Q: A histidine on one of the target's helices sits in the middle of this site, with lysines close by and a nonpolar patch to one side. The target is an Hpt domain-containing protein from Flavobacterium, and the binder is a 64-residue minibinder.

Target: MEEPNFTYLNSLTAGDKAFEEKILKIIITEFPEEKNLYLNNIILNKLDQAANNVHKIKHKISLLGLEQSYGLASQHELNLINDNSILHEDFTEILNTINRFLKEL

Starting binder: DDDDEDDDEIEEILRMMALFIRFVDDMLPSPEGGSEEDRREIEFYMEILRFLMRRLRRIMRRRR

In silico complex, binder last:
């Protein structure tokens, strides 16, 4: 099970805590809204719009050090563009894992 | 030894910059125009790129 972490952010910011906190604040602020938009678009069967949501979310997935999850999100995005939501449950588990991680901060 | 560590750090910075350049390139506006959300996200990645450029400049000054 791949877990969110700060390894990538620490490498990116090279110990600059102020910049690290700025990036993390943006993720904490934007991720819940992006998750809700994605889930609503899936419920409404708006798969093209859900793919746009996945596109934005996957960049935050990368920042949280989730390399395998980024690959899954990229495939899910392509699948959604082609009216295929087969990876929806796997992607939702990624979203739930991130949500739990961010709440524990 | 120090030169090897600097070369590794430079390579890592360049790898990270390439990633965020790709993120920005993916979001560049088409003739349909970009949304305000897209502009905000581009500015976010540009801020990260500027930070990485500053790190790279610091390494280059240190080697002189």
């Amino acid at each position: 099970m791949e877990e969110p972490n700060f390894t990538y952010l620490n490498s990116l910011t090279a110990g600059d805590k102020a910049f690290e906190e700025k990036i993390l604040k943006i993720i904490i602020t934007e991720f819940p809204e992006e998750k809700n938009l994605y889930l609503n678009n899936i419920i409404l069967n708006k798969l093209d719009q859900a793919a746009n949501n996945v596109h934005k979310i996957k960049h935050k997935i990368s920042l949280l050090g989730l390399e395998q999850s980024y690959g899954l999100a990229s495939q899910h995005e392509l699948n959604l563009i082609n009216d295929n939501s087969i990876l929806h449950e796997d992607f939702t588990e990624i979203l739930n894992t991130i949500n739990r991680f961010l709440k524990e901060l | 030894d120090d030169d090897d560590e600097d070369d590794d750090e430079i390579e890592e910075i360049l790898r990270m910059m390439a990633l965020f350049i790709r993120f920005v390139d993916d979001m560049l506006p088409s003739p349909e125009g970009g949304s305000e959300e897209d502009r905000r996200e581009i500015e976010f990645y540009m801020e990260i790129l500027r930070f990485l450029m500053r790190r790279l400049r610091r390494i280059m000054r240190r080697r002189r």

How do they fit together?

A: Every structure and outcome here is computed, not measured. The binder lays two helices across the site, with Phe23, Glu41 and Tyr45 meeting that histidine, the target's His59. Each variant mutates the reference, meaning the best binder so far, initially the starting one.

Q: What happens with asparagine in place of Phe23 and threonine in place of Ile48?

A: The variant is predicted to bind far worse, with no reliable pose. Phe23, on the first helix, rests against the target's His59, while Ile48, on the second, meets its Leu12, Phe19 and Ile23. Smaller polar side chains probably cover these surfaces poorly, though either mutation could be responsible.

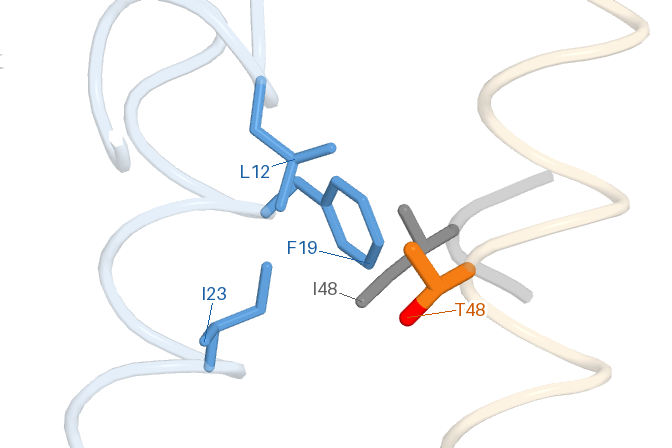
Threonine in place of Ile48 near the target's Leu12, Phe19 and Ile23, with the old side chain gray, the new one orange and target residues blue. Here and below, any dashes link polar atoms that lie close in one sampled model; the text follows the consensus of the predictions, so the two can differ.

Q: And tyrosine in place of Glu37, with methionine in place of Phe51?

A: This is expected to be a much weaker binder, and its placement is uncertain. On the second helix, Glu37 only grazes the target's Lys56, but Phe51 lies against its Thr13, Asp16 and Phe19. Losing that ring is the likelier cause, as flexible methionine offers no flat face.

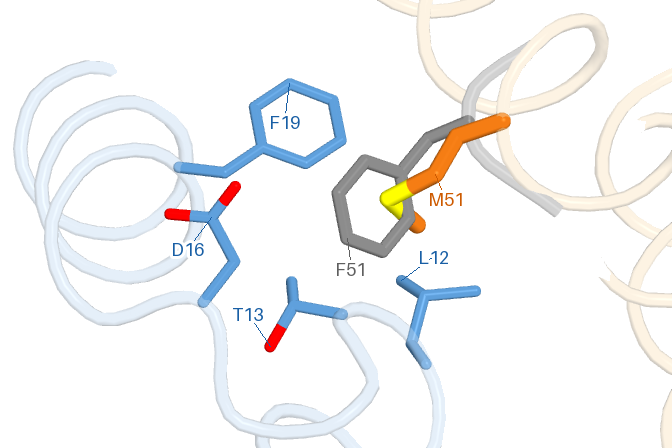
Methionine in place of Phe51, with the target's Thr13, Asp16 and Phe19.

Q: What about methionine in place of Phe20, glutamine in place of Glu47 and isoleucine in place of Phe51?

A: Predicted binding is far worse, and no dependable pose emerges. In the reference, Phe20 on the first helix contacts the target's Tyr8, Leu12 and Leu63, and Glu47 on the second forms a salt bridge with its Lys22. Two rings and a charge disappear together, so their effects cannot be separated.

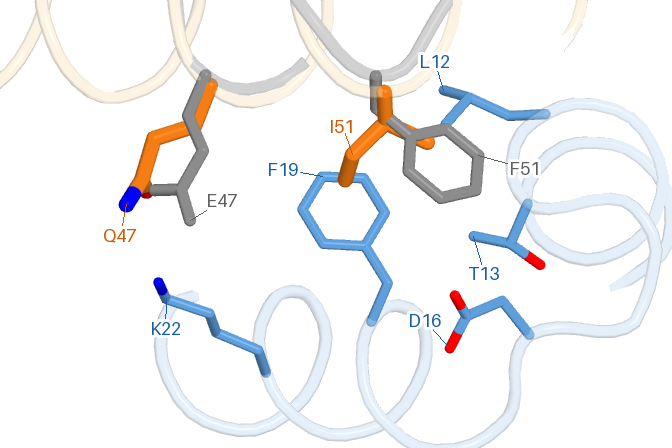
Isoleucine in place of Phe51 and glutamine in place of Glu47, overlaid on the reference pose by the target's Phe19 and Lys22.

Q: Suppose there is alanine in place of Leu19, asparagine in place of Phe23 and lysine in place of Arg55?

A: That variant is expected to bind much worse, with no trustworthy arrangement. Leu19 only brushes the target, but Arg55 hydrogen-bonds to the backbone of its Ser11 and Leu12. Lysine keeps the charge without arginine's forked array of donors, which may matter, as may losing the Phe23 ring.

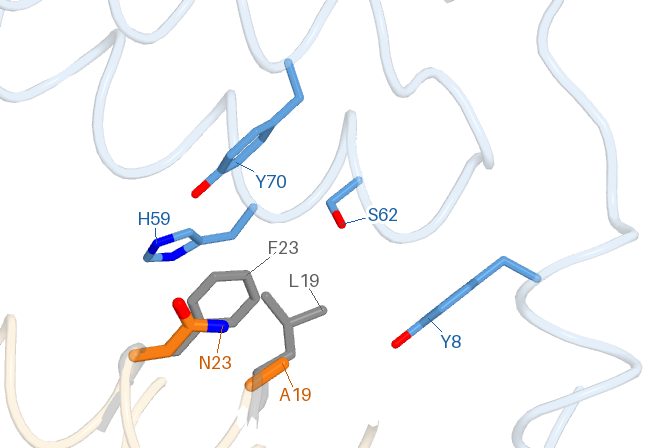
Asparagine in place of Phe23 and alanine in place of Leu19, overlaid on the reference pose by the target's Tyr8, His59 and Ser62.

Q: How does glutamine in place of Phe23 fare alone?

A: It is predicted to bind about as well, and the reference stays. Glutamine still lies against the target's His59 and adds a hydrogen bond to it, while binder Tyr45 loses its own. A ring is apparently not essential here.

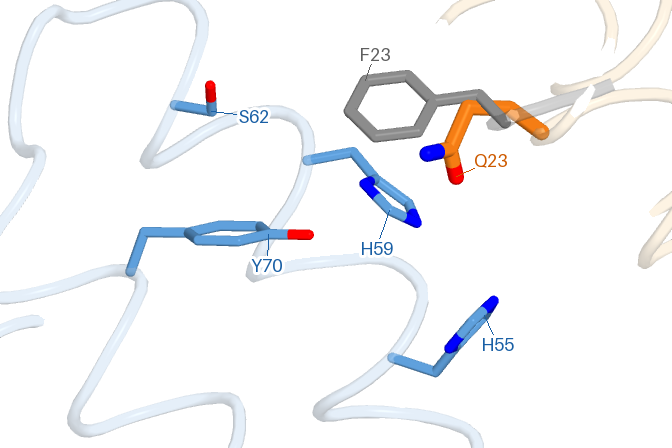
Glutamine in place of Phe23, with the target's His55, His59 and Tyr70.

Q: What of tyrosine in place of Phe20, lysine in place of Glu41 and leucine in place of Phe44?

A: A far weaker binder is expected, without a settled pose. On the second helix, Glu41 hydrogen-bonds to the target's His59, and Phe44 covers its Ile23, Ile26 and Leu63. Leucine may underfill that patch, and lysine brings positive charge near target lysines, but no single cause is established.

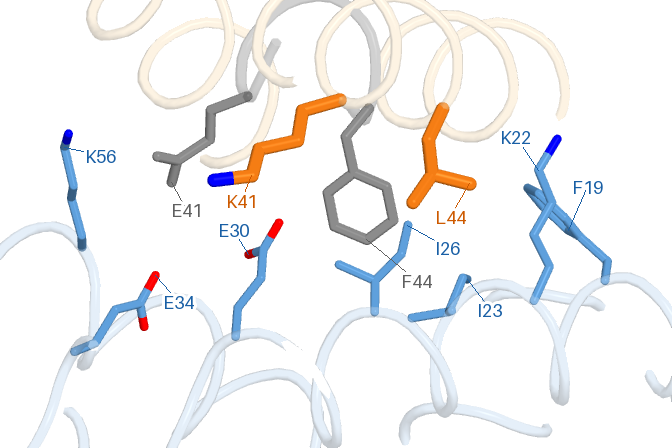
Leucine in place of Phe44 and lysine in place of Glu41, with the target's Ile23, Ile26 and Lys56.

Q: And methionine in place of Glu47, with leucine in place of Phe51?

A: The pair is predicted to bind far worse, with no clear pose. Both original residues touch the target's Phe19. The replacements are nonpolar, but supply neither a ring nor a charge to pair with its Lys22, so hydrophobicity alone seems insufficient.

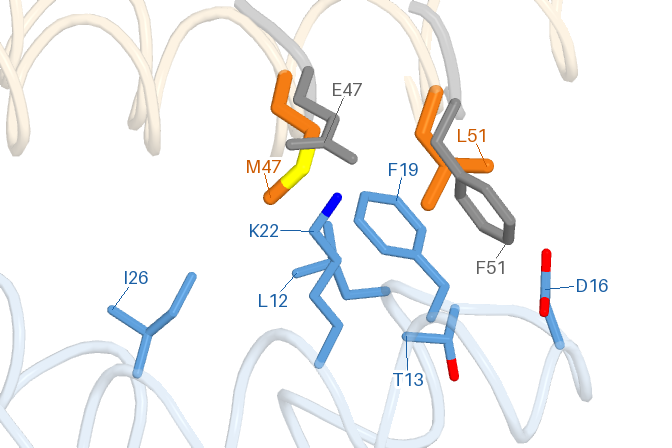
Leucine in place of Phe51 and methionine in place of Glu47, with the target's Phe19 and Lys22.

Q: What does arginine in place of Glu41 do?

A: It is expected to make a weaker binder, whose pose is unreliable. Glutamate's hydrogen bond to the target's His59 gives way to a positive charge near its Lys56 and Lys60. Repulsion is a plausible explanation, and also fits the variant with lysine here.

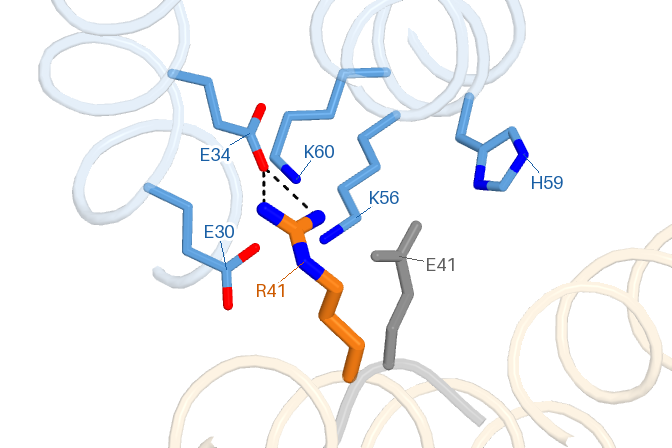
Arginine in place of Glu41, with the target's Lys56, His59 and Lys60.

Q: And glutamine in place of Arg40?

A: Predicted binding is essentially unchanged, so the mutation is not kept. Neither side chain at this second-helix position holds a steady contact with the target.

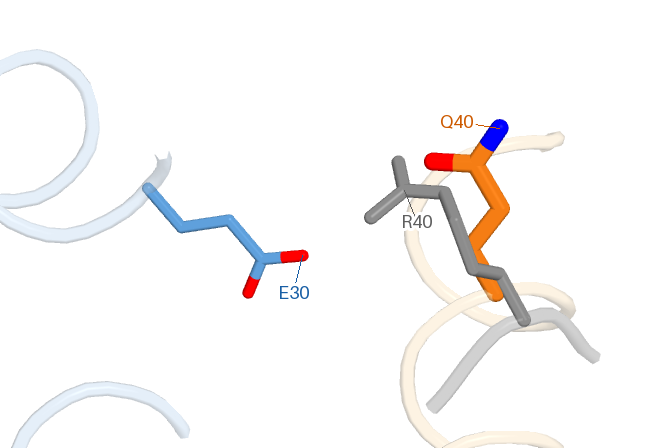
Glutamine in place of Arg40, with the target's Glu30.

Q: What about aspartate in place of Glu37 and phenylalanine in place of Glu41?

A: This is expected to be a similarly strong binder and is not adopted. Asp37 stays marginal, while Phe41 leans on the target's Lys56 and His59. That packing may offset the hydrogen bonds to His59 lost from binder positions 41 and 45.

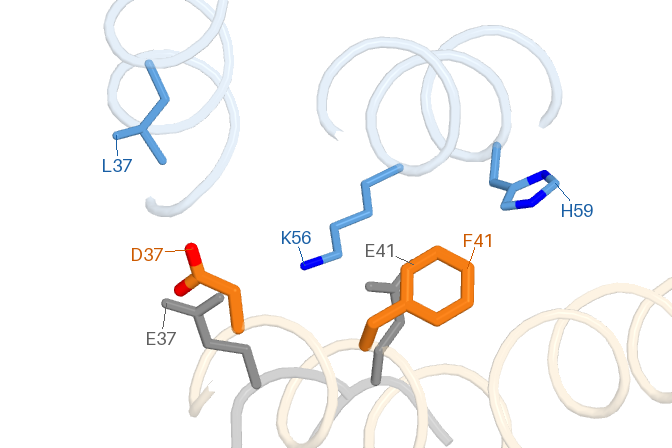
Phenylalanine in place of Glu41 and aspartate in place of Glu37, with the target's Leu37, Lys56 and His59.

Q: How about threonine in place of Glu12 and histidine in place of Phe23?

A: The variant is predicted to bind much worse and has no convincing pose. Glu12, on the first helix, only skims the target's Ser11, and glutamine is tolerated at binder position 23, so the contacts do not readily explain the drop.

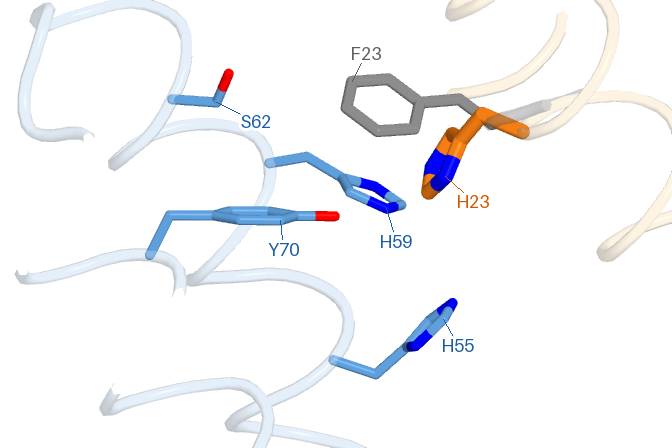
Histidine in place of Phe23, overlaid on the reference pose by the target's His55, His59 and Tyr70.

Q: What follows from valine in place of Ile10, valine in place of Glu37 and threonine in place of Asp38?

A: It is predicted to bind about the same, leaving the reference unchanged. Position 10 makes no lasting contact, and position 37 remains peripheral. Asp38's salt bridge to the target's Lys56 vanishes while binder Glu41 settles against that lysine, so the bridge seems dispensable here.

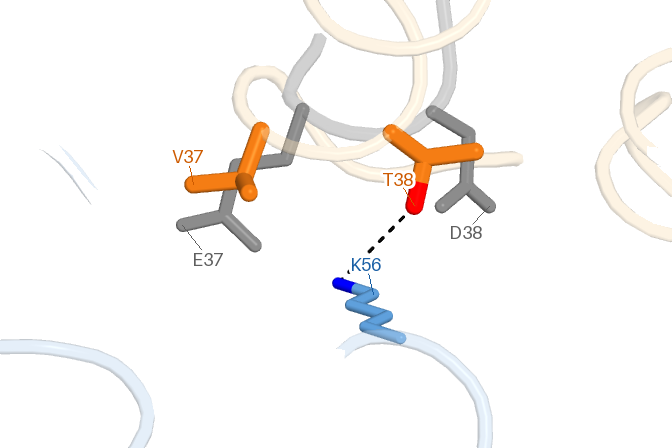
Valine in place of Glu37 and threonine in place of Asp38, with the target's Lys56.

Q: And phenylalanine in place of Met16, with asparagine in place of Glu41?

A: This is expected to be a stronger binder and becomes the reference. On the first helix, Phe16 meets the same target residues as methionine, Tyr8, Ser11 and Leu12, perhaps more snugly with its rigid ring. Asn41 hydrogen-bonds to the target's Lys60 instead of His59, and binder Tyr45 also loses its bond to His59. Either mutation could supply the gain.

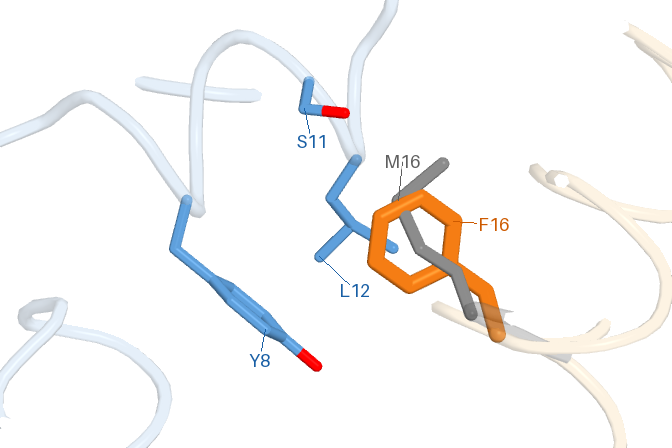
Phenylalanine in place of Met16, with the target's Tyr8, Ser11 and Leu12.

Q: What about glutamine in place of Glu12?

A: Binding is predicted to stay level, and Glu12 remains. In the new reference it hydrogen-bonds to the target's Ser11, and glutamine does likewise, suggesting the charge is unnecessary.

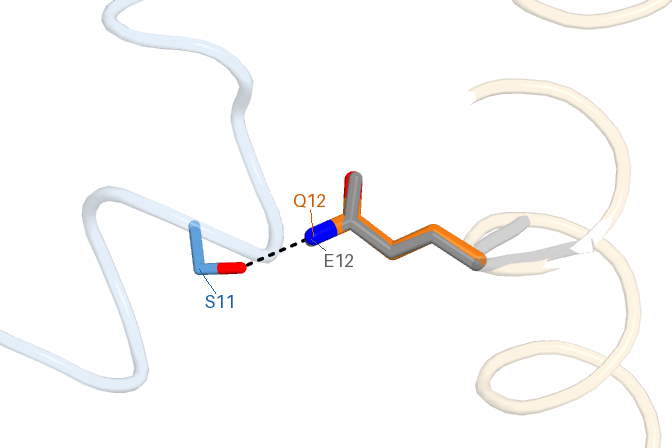
Glutamine in place of Glu12, with the target's Ser11.

Q: And tryptophan in place of Phe23?

A: It is predicted to bind better and is carried forward. The larger ring keeps the contact with the target's His59 and reaches its Ser62, probably burying more surface. Binder Tyr45 regains its hydrogen bond to His59, although Arg40 loses a salt bridge that the reference makes with the target's Glu30, and Arg55 loses one backbone bond.

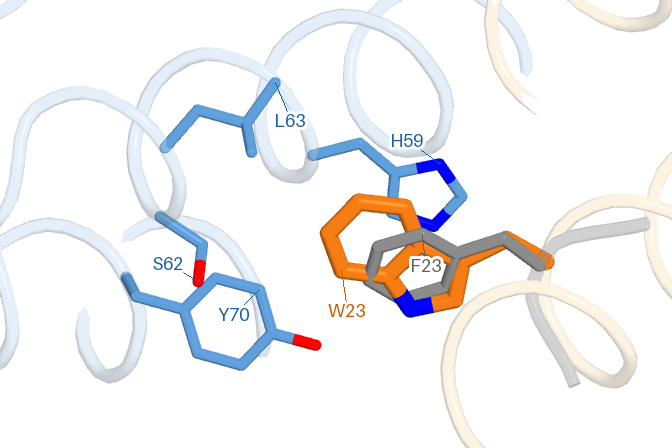
Tryptophan in place of Phe23, with the target's His59, Ser62 and Tyr70.

Q: What happens with aspartate in place of Glu32 and histidine in place of Arg40?

A: A weaker binder is expected, so both are dropped. Neither Glu32, in the loop, nor Arg40 does more than graze the target. Elsewhere, binder Met27 leaves the target's Lys56 and Asn41 loses its bond to Lys60, while Arg55 recovers its backbone bond. The effect may be indirect.

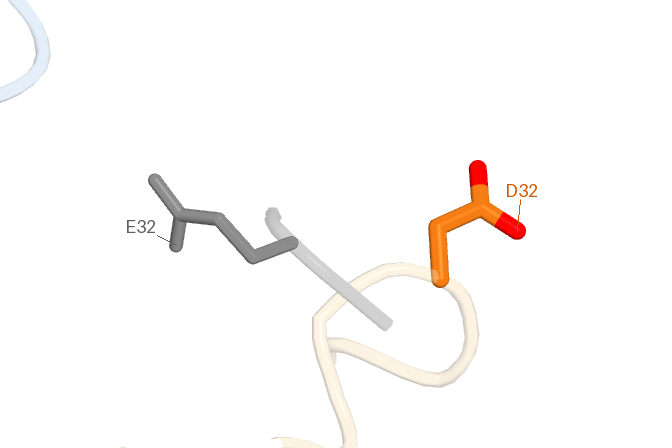
Aspartate in place of Glu32, with the old binder overlaid on the new pose and no target residue near enough to draw.

Q: How about tyrosine in place of Phe20, glutamate in place of Asp26 and glutamine in place of Arg64?

A: This variant is predicted to bind better and takes over as the reference. Tyr20 trades contacts with the target's Leu12 and Leu63 for packing and a hydrogen bond at His59. Glu26, longer than aspartate, adds a hydrogen bond to the target's His55, while terminal Gln64 makes no steady contact. Binder Trp23 shifts from Ser62 toward His55 and Lys58, and Asn41 lets go of Lys60. The new histidine bonds plausibly help, but neither is isolated, and Tyr20 also appears in an earlier variant predicted to bind far worse.

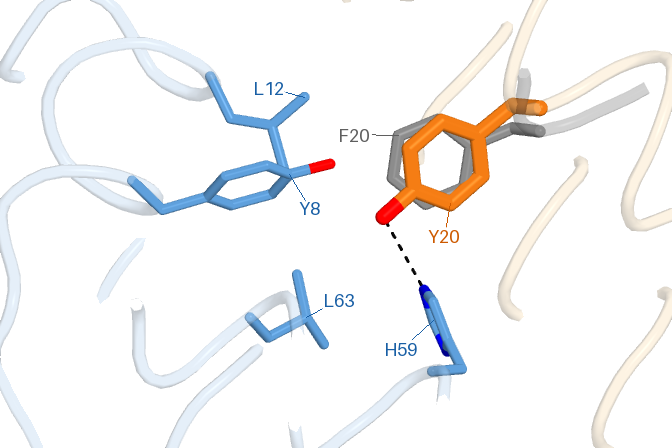
Tyrosine in place of Phe20, with the target's Leu12, His59 and Leu63.

Q: And alanine in place of Pro29, aspartate in place of Glu32 and threonine in place of Glu37?

A: Expected binding strength hardly moves, and none is kept. The two loop positions have no stable target contact. Thr37 still touches the target's Lys56, giving up a salt bridge to it but also ending a like-charge approach to its Glu34, effects that may cancel. Binder Arg40 and Asn41 gain polar contacts with the target's Glu33 and Glu34, respectively.

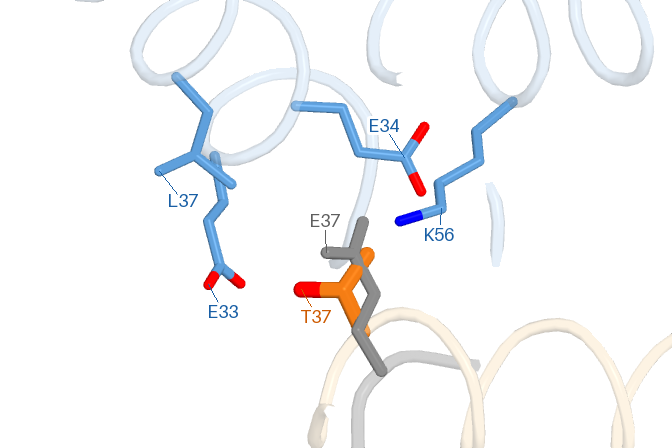
Threonine in place of Glu37, with the target's Glu33, Glu34 and Lys56.

Q: What about leucine in place of Glu47, tyrosine in place of Phe51 and asparagine in place of Arg55?

A: It is expected to be a much weaker binder, lacking a credible pose. Leucine cannot form a salt bridge with the target's Lys22, tyrosine adds a hydroxyl near its Phe19, and asparagine may be too short to reach the backbone of its Ser11 and Leu12. Any of these could contribute.

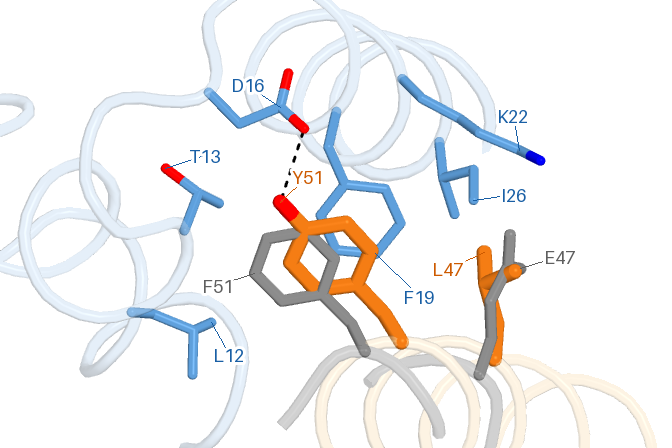
Tyrosine in place of Phe51 and leucine in place of Glu47, with the target's Asp16, Phe19 and Lys22.

Q: Which design comes out best overall?

A: The one carrying Phe16, Tyr20, Trp23, Glu26, Asn41 and Gln64. It is predicted to bind far better than the start, with a confidently modelled interface.

Final binder: DDDDEDDDEIEEILRFMALYIRWVDEMLPSPEGGSEEDRRNIEFYMEILRFLMRRLRRIMRRRQ

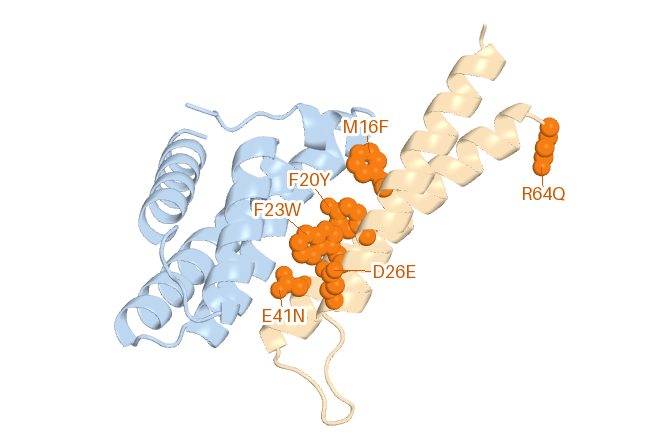
The final complex, with the target pale blue, the binder pale orange and side chains that differ from the start as orange spheres.

Q: What does this target want from a binder?

A: The predictions favor large rings and hydrogen-bonding groups around the target's His55 and His59, supplied by binder Tyr20, Trp23 and Glu26. Only tryptophan's benefit is shown alone. They also favor bulky nonpolar side chains at binder positions 16, 44, 48 and 51, covering the target's Tyr8, Leu12, Phe19, Ile23, Ile26 and Leu63. Alongside these, binder Glu47 pairs with the target's Lys22, and Arg55 holds the backbone of its Ser11 and Leu12.

The predictions argue against positive charge at binder position 41, and against replacing Phe44, Glu47, Ile48, Phe51 or Arg55, although those five are only ever mutated in combinations. Binder positions 10, 37 and 38 appear more forgiving.